# Designing a Minibinder for Plant Profilin

The binder covers a patch of plant profilin where exposed strands run between short helices and loops, offering a mix of nonpolar side chains, open backbone and charged groups. Profilin is a small actin-binding protein, and the binder is a helical protein of 74 residues.

Target sequence: MSWQTYVDDHLMCDLGDEQRLTAAAIIGHDGSVWAQSANFPQLKPEEIEGINKDFAEPGTLAPTGLFINGAKYMVIQGEPNAVIRGKKGAGGVTIKKTTMALVFGIYEEPVTPGQCNMVVERLGDYLIESGL

Starting binder sequence: MSEKEKRYLRYFENWPEFLDEIAKELGWGDEVVVSEERIEDFTEYLVEFGIEDEEEAREMARVILEAWAKYENQ

Structure prediction before any mutation:
């Protein structure tokens, strides 16, 4: 299965009632794009560095915010884990770290944070189990 | 202050801006008030966002909202 198939079929899938993520991507830890939806925002190098720093030391993004192509998301985390979740208005983003990549899902109303978390984390867990 | 409360309050360093956005989404208007209703609203927001433990989300909501009200009412 190609990386683009993971994005197109497992992230940009119908979540119910014809609702879909706004954008999705699979990006290597170094910031290289393995696959992305057509409208996925371009990450800046410093934004990738911030994401990786938070995965290495959870909570580092909370005081400053998570930035994706300059858009600022509030980060709230209860316990340290391999997921970063950001909120901006009625939308947000879920980032799941796998062994080799970062899985991104971006959503807007009426998609819920729970729906985004479920599809992103489900794919991320599957990739981890596959050594990826 | 517990280690949990310290962790929750670290979010506050940049939170007046984010809390205004949350208040807009929850329909609270401009007034920062600590009430059981607002704590429950914020708890539901946090659970939907991804805080799986409702009791932890409630504790987080209370601590953050109380800090926000103290900050705004100085």

Every structure and outcome here comes from computation, with no affinity measured. Each mutant carries one substitution in the binder and is compared with the working design, the best one so far.

## Mutant 1: E56->Q

E56, in the binder's third helix, lies near the like-charged target E79. Does E56->Q leave binding intact?

Yes, predicted binding is essentially untouched. Q56 only grazes target G78 and E79, so the repulsion it removes probably costs little. The starting sequence remains the working design.

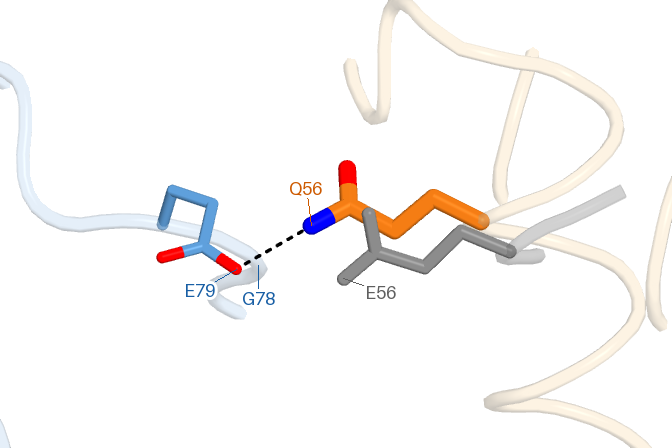
E56->Q beside target G78 and E79, with the old side chain gray, the new one orange and target residues blue. In every panel, a dashed line is a polar contact in that particular model; the discussion ignores those that don't recur across predictions.

## Mutant 2: E21->Q

E21, in the first helix, just brushes target G89. Would E21->Q hurt the binder's grip?

No, predicted binding holds steady. Q21 settles against G89, while nearby contacts are both gained and lost. The charge seems dispensable, and the substitution is not kept.

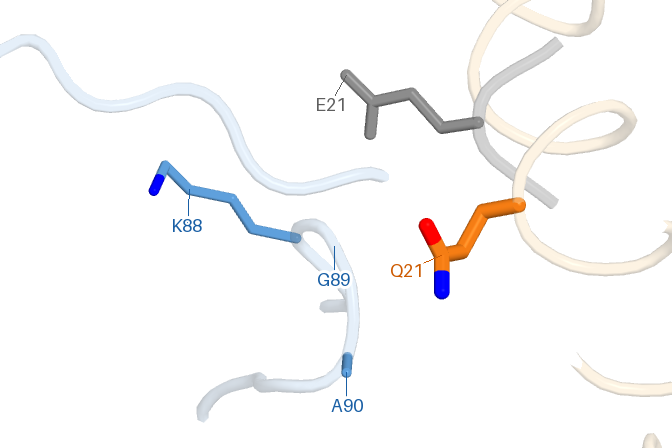
E21->Q with target K88, G89 and A90.

## Mutant 3: F18->Y

F18, in the first helix, rests on target K72, Y73 and M74. How would F18->Y change the interaction?

It likely wouldn't change it. Y18 retains only the M74 contact, yet a ring of similar size apparently serves as well. F18 stays.

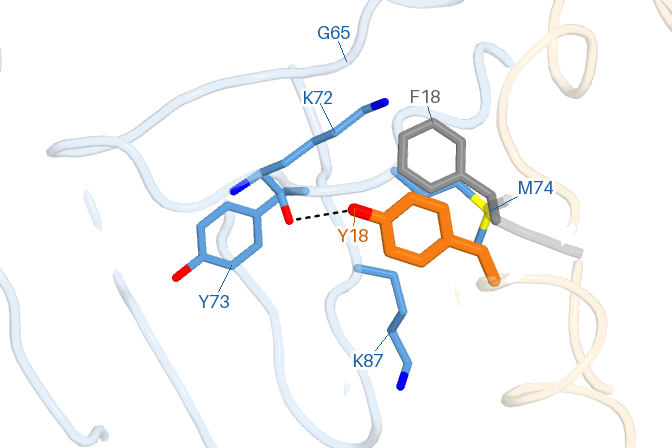
F18->Y with target K72, Y73 and M74.

## Mutant 4: F49->E

F49, in the second helix, lies against target I76, R85, G86 and K87, and its backbone hydrogen-bonds to target N117. Would F49->E bind less well than the working design?

Yes, less well by prediction, with no reliable placement on the target. Despite the basic residues nearby, a carboxylate probably cannot replace nonpolar contact with I76. The mutant is dropped.

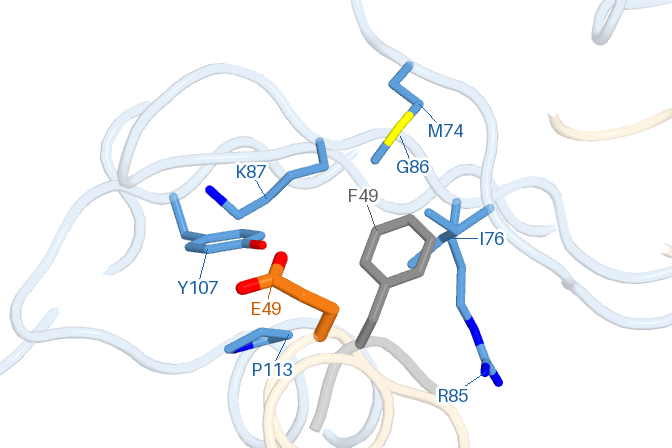
F49->E with target I76, R85, G86 and K87.

## Mutant 5: E25->T

E25, in the first helix, forms a salt bridge with target K87. Does E25->T leave binding intact?

Yes, predicted binding is about the same, although the mutant's position on the target is uncertain. That only tentatively suggests the bridge is optional. E25 is retained.

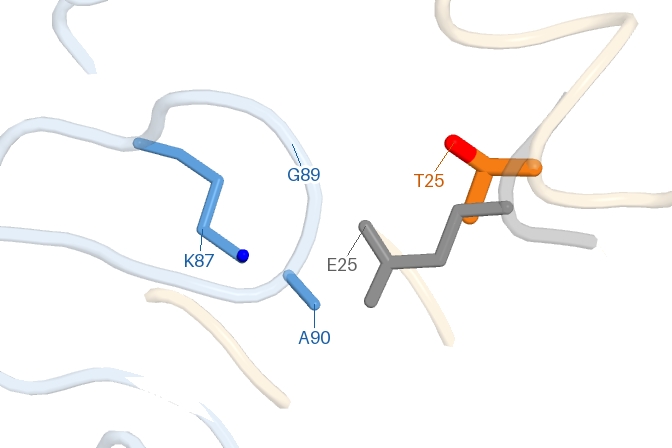
E25->T with target K87, G89 and A90.

## Mutant 6: P16->K

P16, in the first helix, has no consistent contact with the target. Would P16->K hurt the binder's grip?

No, it is predicted to improve it. K16 makes no lasting contact either, though binder F49 now reaches target P113. Proline lacks the backbone NH that helices use for hydrogen bonding, so lysine may steady the helix. This becomes the working design.

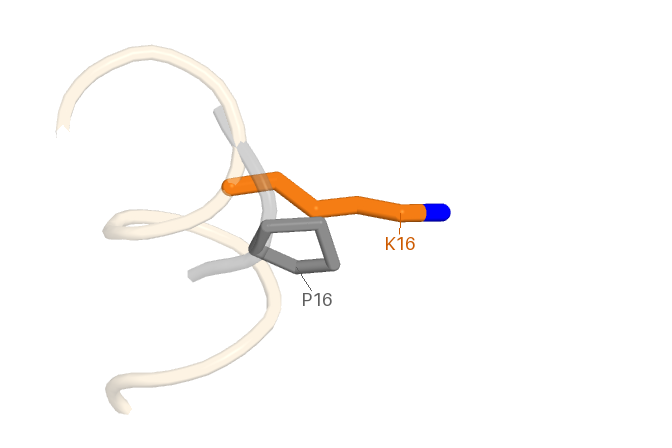
P16->K, with no target residue near enough to draw.

## Mutant 7: I22->D

I22, in the first helix, leans on target M74. How would I22->D change the interaction?

It is predicted to weaken it greatly, and no dependable bound arrangement emerges. Aspartate probably brings a charge where methionine needs a nonpolar partner. I22 stays.

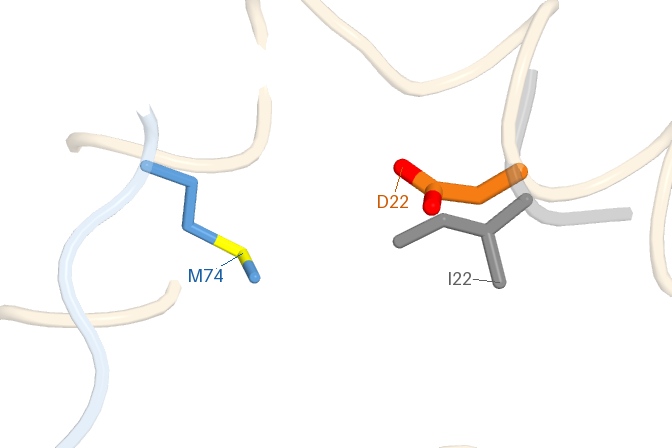
I22->D with target M74.

## Mutant 8: L46->M

L46, in the second helix, sits against target I76. Would L46->M bind less well than the working design?

No, about as well in the model. M46 hardly reaches I76, while binder R10 gains a hydrogen bond to the backbone of target G59. The position seems to tolerate either nonpolar chain, and the working design is unchanged.

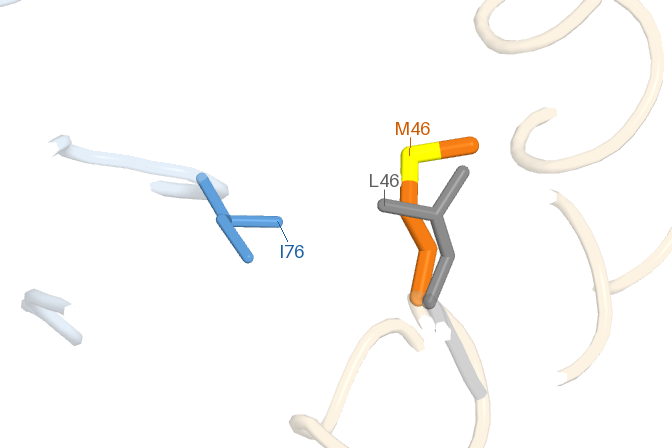
L46->M with target I76.

## Mutant 9: F49->V

F49 now touches target I76, R85, G86, K87 and P113, with its backbone bonded to target N117. Does F49->V leave binding intact?

Yes, and predicted binding improves greatly. V49 keeps only I76, K87 and P113. Elsewhere, binder N14 gains contact with target G65 and hydrogen bonds to the backbone of target Y73 and V75. A smaller side chain that is still nonpolar, unlike glutamate, may let the first helix seat better. V49 joins K16 in the working design.

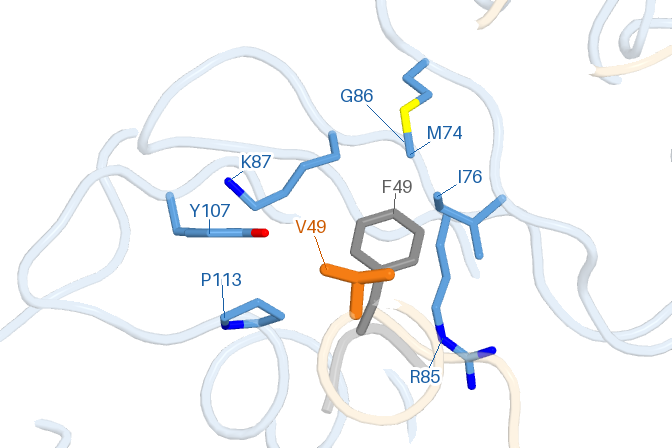
F49->V with target I76, R85, K87 and P113.

## Mutant 10: F18->W

F18 still covers target K72, Y73 and M74. Would F18->W hurt the binder's grip?

Yes, it is expected to weaken binding. W18 trades K72 for target K88, and binder N14 loses its bond to the Y73 backbone. The double ring may shift the helix in a way that tyrosine's single ring does not. It is set aside.

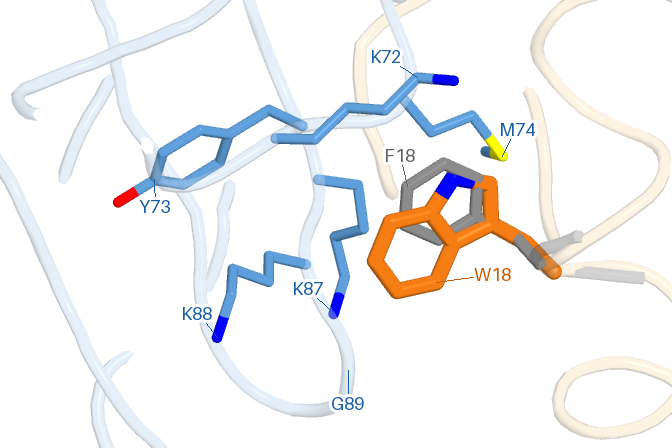
F18->W with target K72, Y73, M74 and K88.

## Mutant 11: G50->W

G50, in the loop after the second helix, hydrogen-bonds through its backbone to target R85. How would G50->W change the interaction?

It likely wouldn't change it. W50 keeps that bond and spreads over target M74, V75, I76, R85 and K87. Binder Y11 rearranges its contacts, and binder N14 lets go of target G65 and the Y73 backbone. Gains and losses may cancel, and G50 stays.

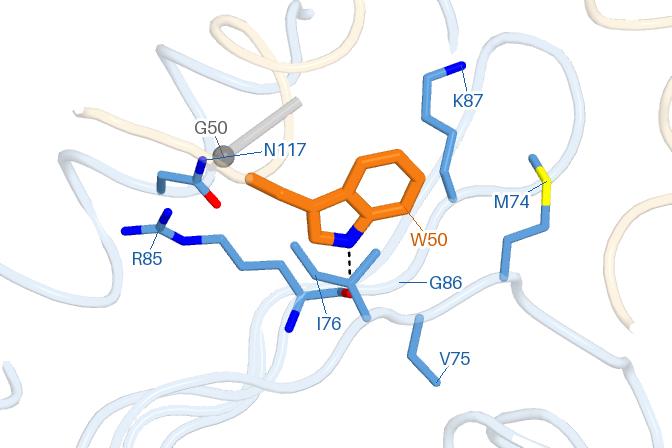
G50->W with target M74, V75, I76, R85 and K87.

## Mutant 12: R10->H

R10, in the first helix, hydrogen-bonds to the backbone of target G59. Would R10->H bind less well than the working design?

Yes, the model has it binding less well. H10 merely skims target A62 and P63, probably being too short to reach G59. Binder N14 also loses its bond to target Y73, and new contacts farther along the binder do not appear to compensate. R10 remains.

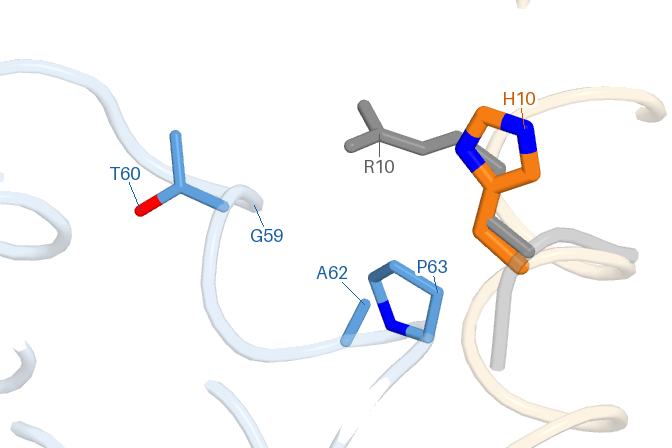
R10->H with target G59, A62 and P63.

## Mutant 13: Y11->W

Y11, in the first helix, nestles against target A62, V75 and Q77. Does Y11->W leave binding intact?

No, it severely impairs predicted binding. W11 keeps A62 and Q77 but loses V75, and binder N14 loses its bonds to the target's Y73 and V75 backbone. The larger ring probably fits poorly and displaces the helix. The mutant is discarded.

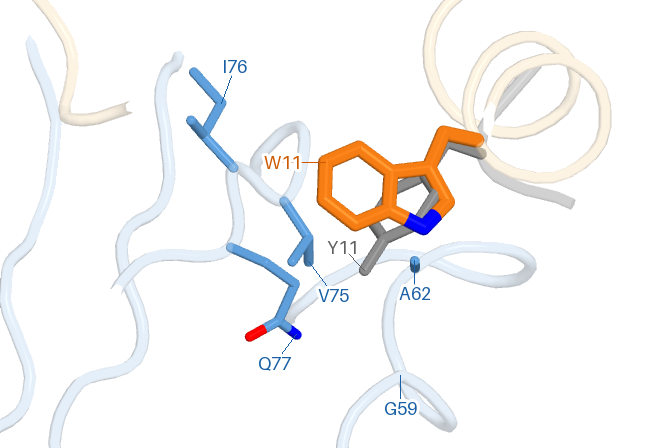
Y11->W with target A62, V75 and Q77.

## Mutant 14: E17->P

E17, in the first helix, lies along target K72 and forms a salt bridge with it. Would E17->P hurt the binder's grip?

Yes, predicted binding falls sharply. P17 scarcely meets K72, and binder N14 slips away from target T64, G65 and Y73. Both the lost bridge and a proline-distorted helix could contribute. E17 stays.

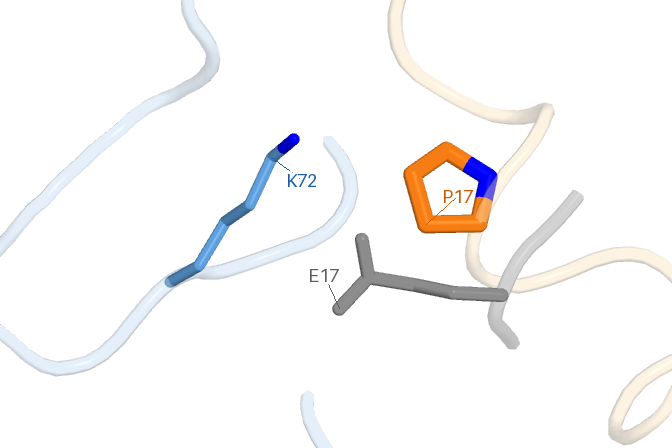
E17->P with target K72.

## Mutant 15: W15->F

W15, in the first helix, contacts target M74 and hydrogen-bonds to the backbone of target V75. How would W15->F change the interaction?

It would weaken it considerably, according to the model. F15 still meets M74 but lacks the indole NH needed for that bond. Binder Y11 and N14 also shift, suggesting that tryptophan helps position its neighbors. W15 is retained.

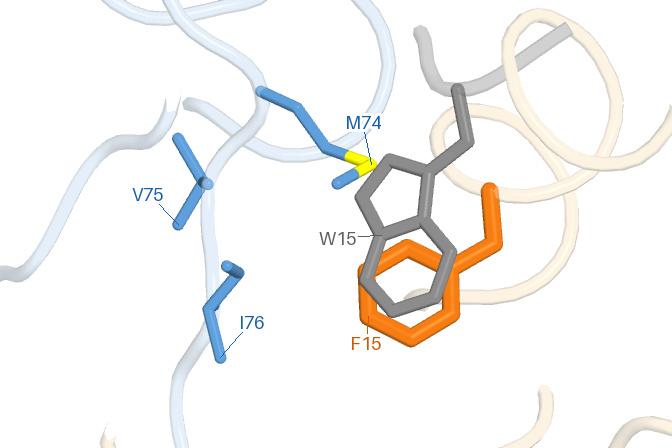
W15->F with target M74, V75 and I76.

## Mutant 16: E13->K

E13, in the first helix, rests against target P63. Would E13->K bind less well than the working design?

No, it is predicted to bind better. K13 also rests against P63, while binder Y11 and E56 lose contact with target Q77. These contacts do not explain the gain, though a less negative binder might suit this acidic target. K13 enters the working design.

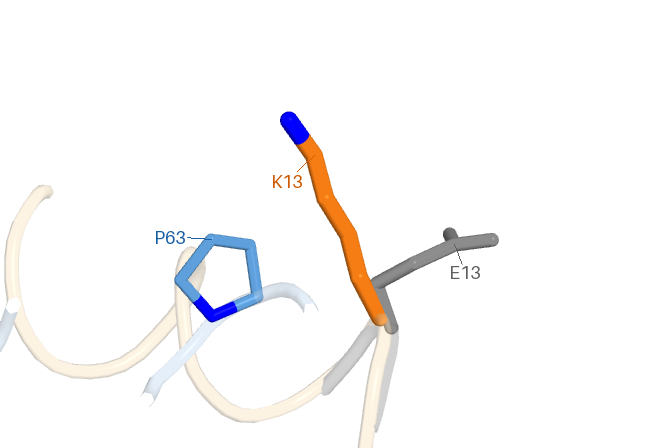
E13->K with target P63.

## Mutant 17: Y11->V

Y11 now contacts target A62 and V75. Does Y11->V leave binding intact?

No, predicted binding suffers badly. V11 makes only glancing contact with A62, and binder N14 loses target T64, G65 and its bond to Y73. Taken with the tryptophan result, this suggests a site sized for tyrosine, which stays.

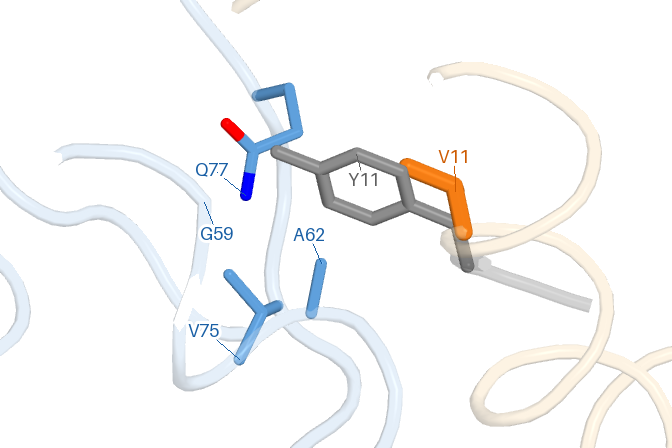
Y11->V with target A62 and V75.

## Mutant 18: F18->D

F18 now lies across target K72, Y73, M74 and K88. Would F18->D hurt the binder's grip?

Yes, predicted binding is far weaker, and the model finds no convincing way to seat the binder. Even between lysines, this spot seems to need a ring's nonpolar surface more than an opposite charge. The substitution is rejected.

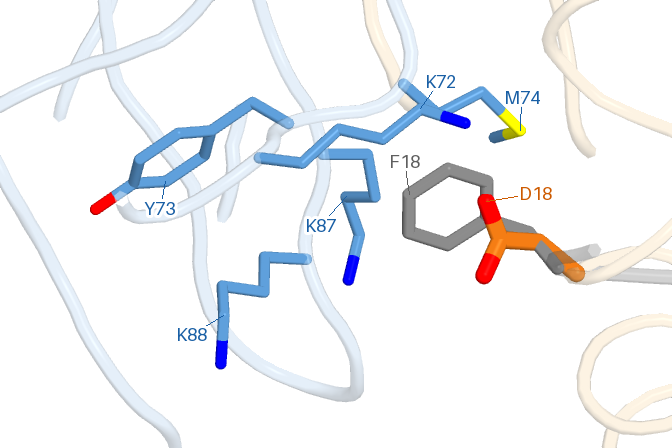
F18->D with target K72, Y73, M74 and K88.

## Mutant 19: F42->L

F42, in the second helix, makes no persistent contact with the target. How would F42->L change the interaction?

It is expected to weaken it. L42 also stays clear of the target, so interface contacts offer no explanation. Phenylalanine may support the binder's own fold, and it is kept.

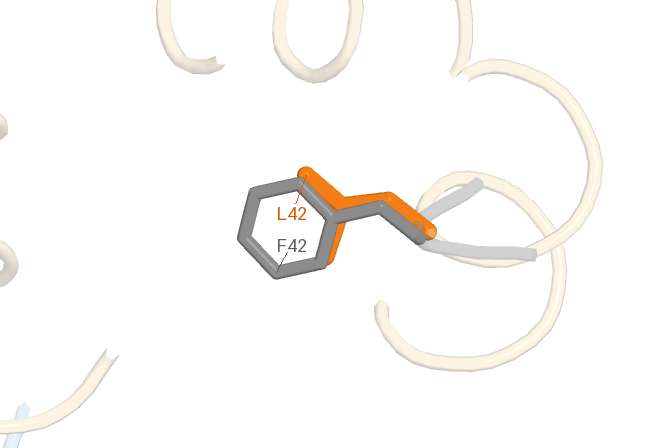
F42->L, with no target residue within drawing range.

## What this target wants from a binder

The best design is mutant 16, which carries E13->K/P16->K/F49->V. It is predicted to bind far better than the start, with a confidently modelled interface.

Final binder sequence: MSEKEKRYLRYFKNWKEFLDEIAKELGWGDEVVVSEERIEDFTEYLVEVGIEDEEEAREMARVILEAWAKYENQ

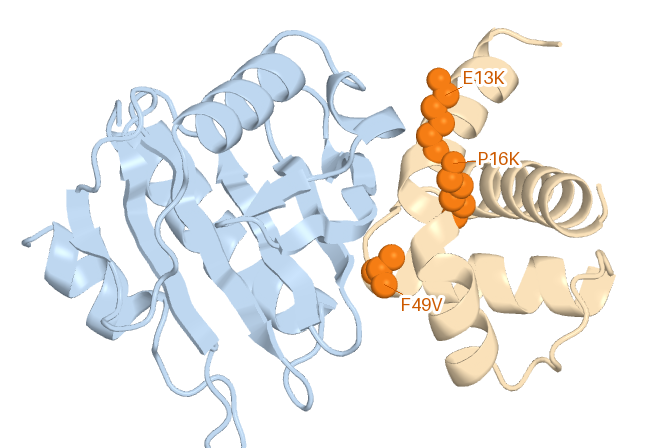
The final complex, with the target pale blue, the binder pale orange and the side chains that differ from the start as orange spheres.

The predictions favor a first helix fitted closely to the target strand from K72 to V75. On the binder, they favor tyrosine at 11 against target A62 and V75, tryptophan at 15 bonding to the V75 backbone, and a single aromatic ring at 18 and nonpolar I22 over target M74. Binder N14 is never substituted, but its bonds to the target backbone appear with the largest gain and are disturbed in several weaker mutants.

Around this core, the predictions favor binder R10 reaching target G59, binder E17 pairing with target K72, lysines at binder positions 13 and 16, and F42 left in place. Binder position 49 does best with small, nonpolar valine against target I76 and K87.

They disfavor acidic side chains at binder positions 18, 22 and 49, proline at 16 or 17, tryptophan at 11 or 18, and smaller replacements at 10, 11 or 15. Extra contact alone, as with tryptophan at 50, brings no predicted gain.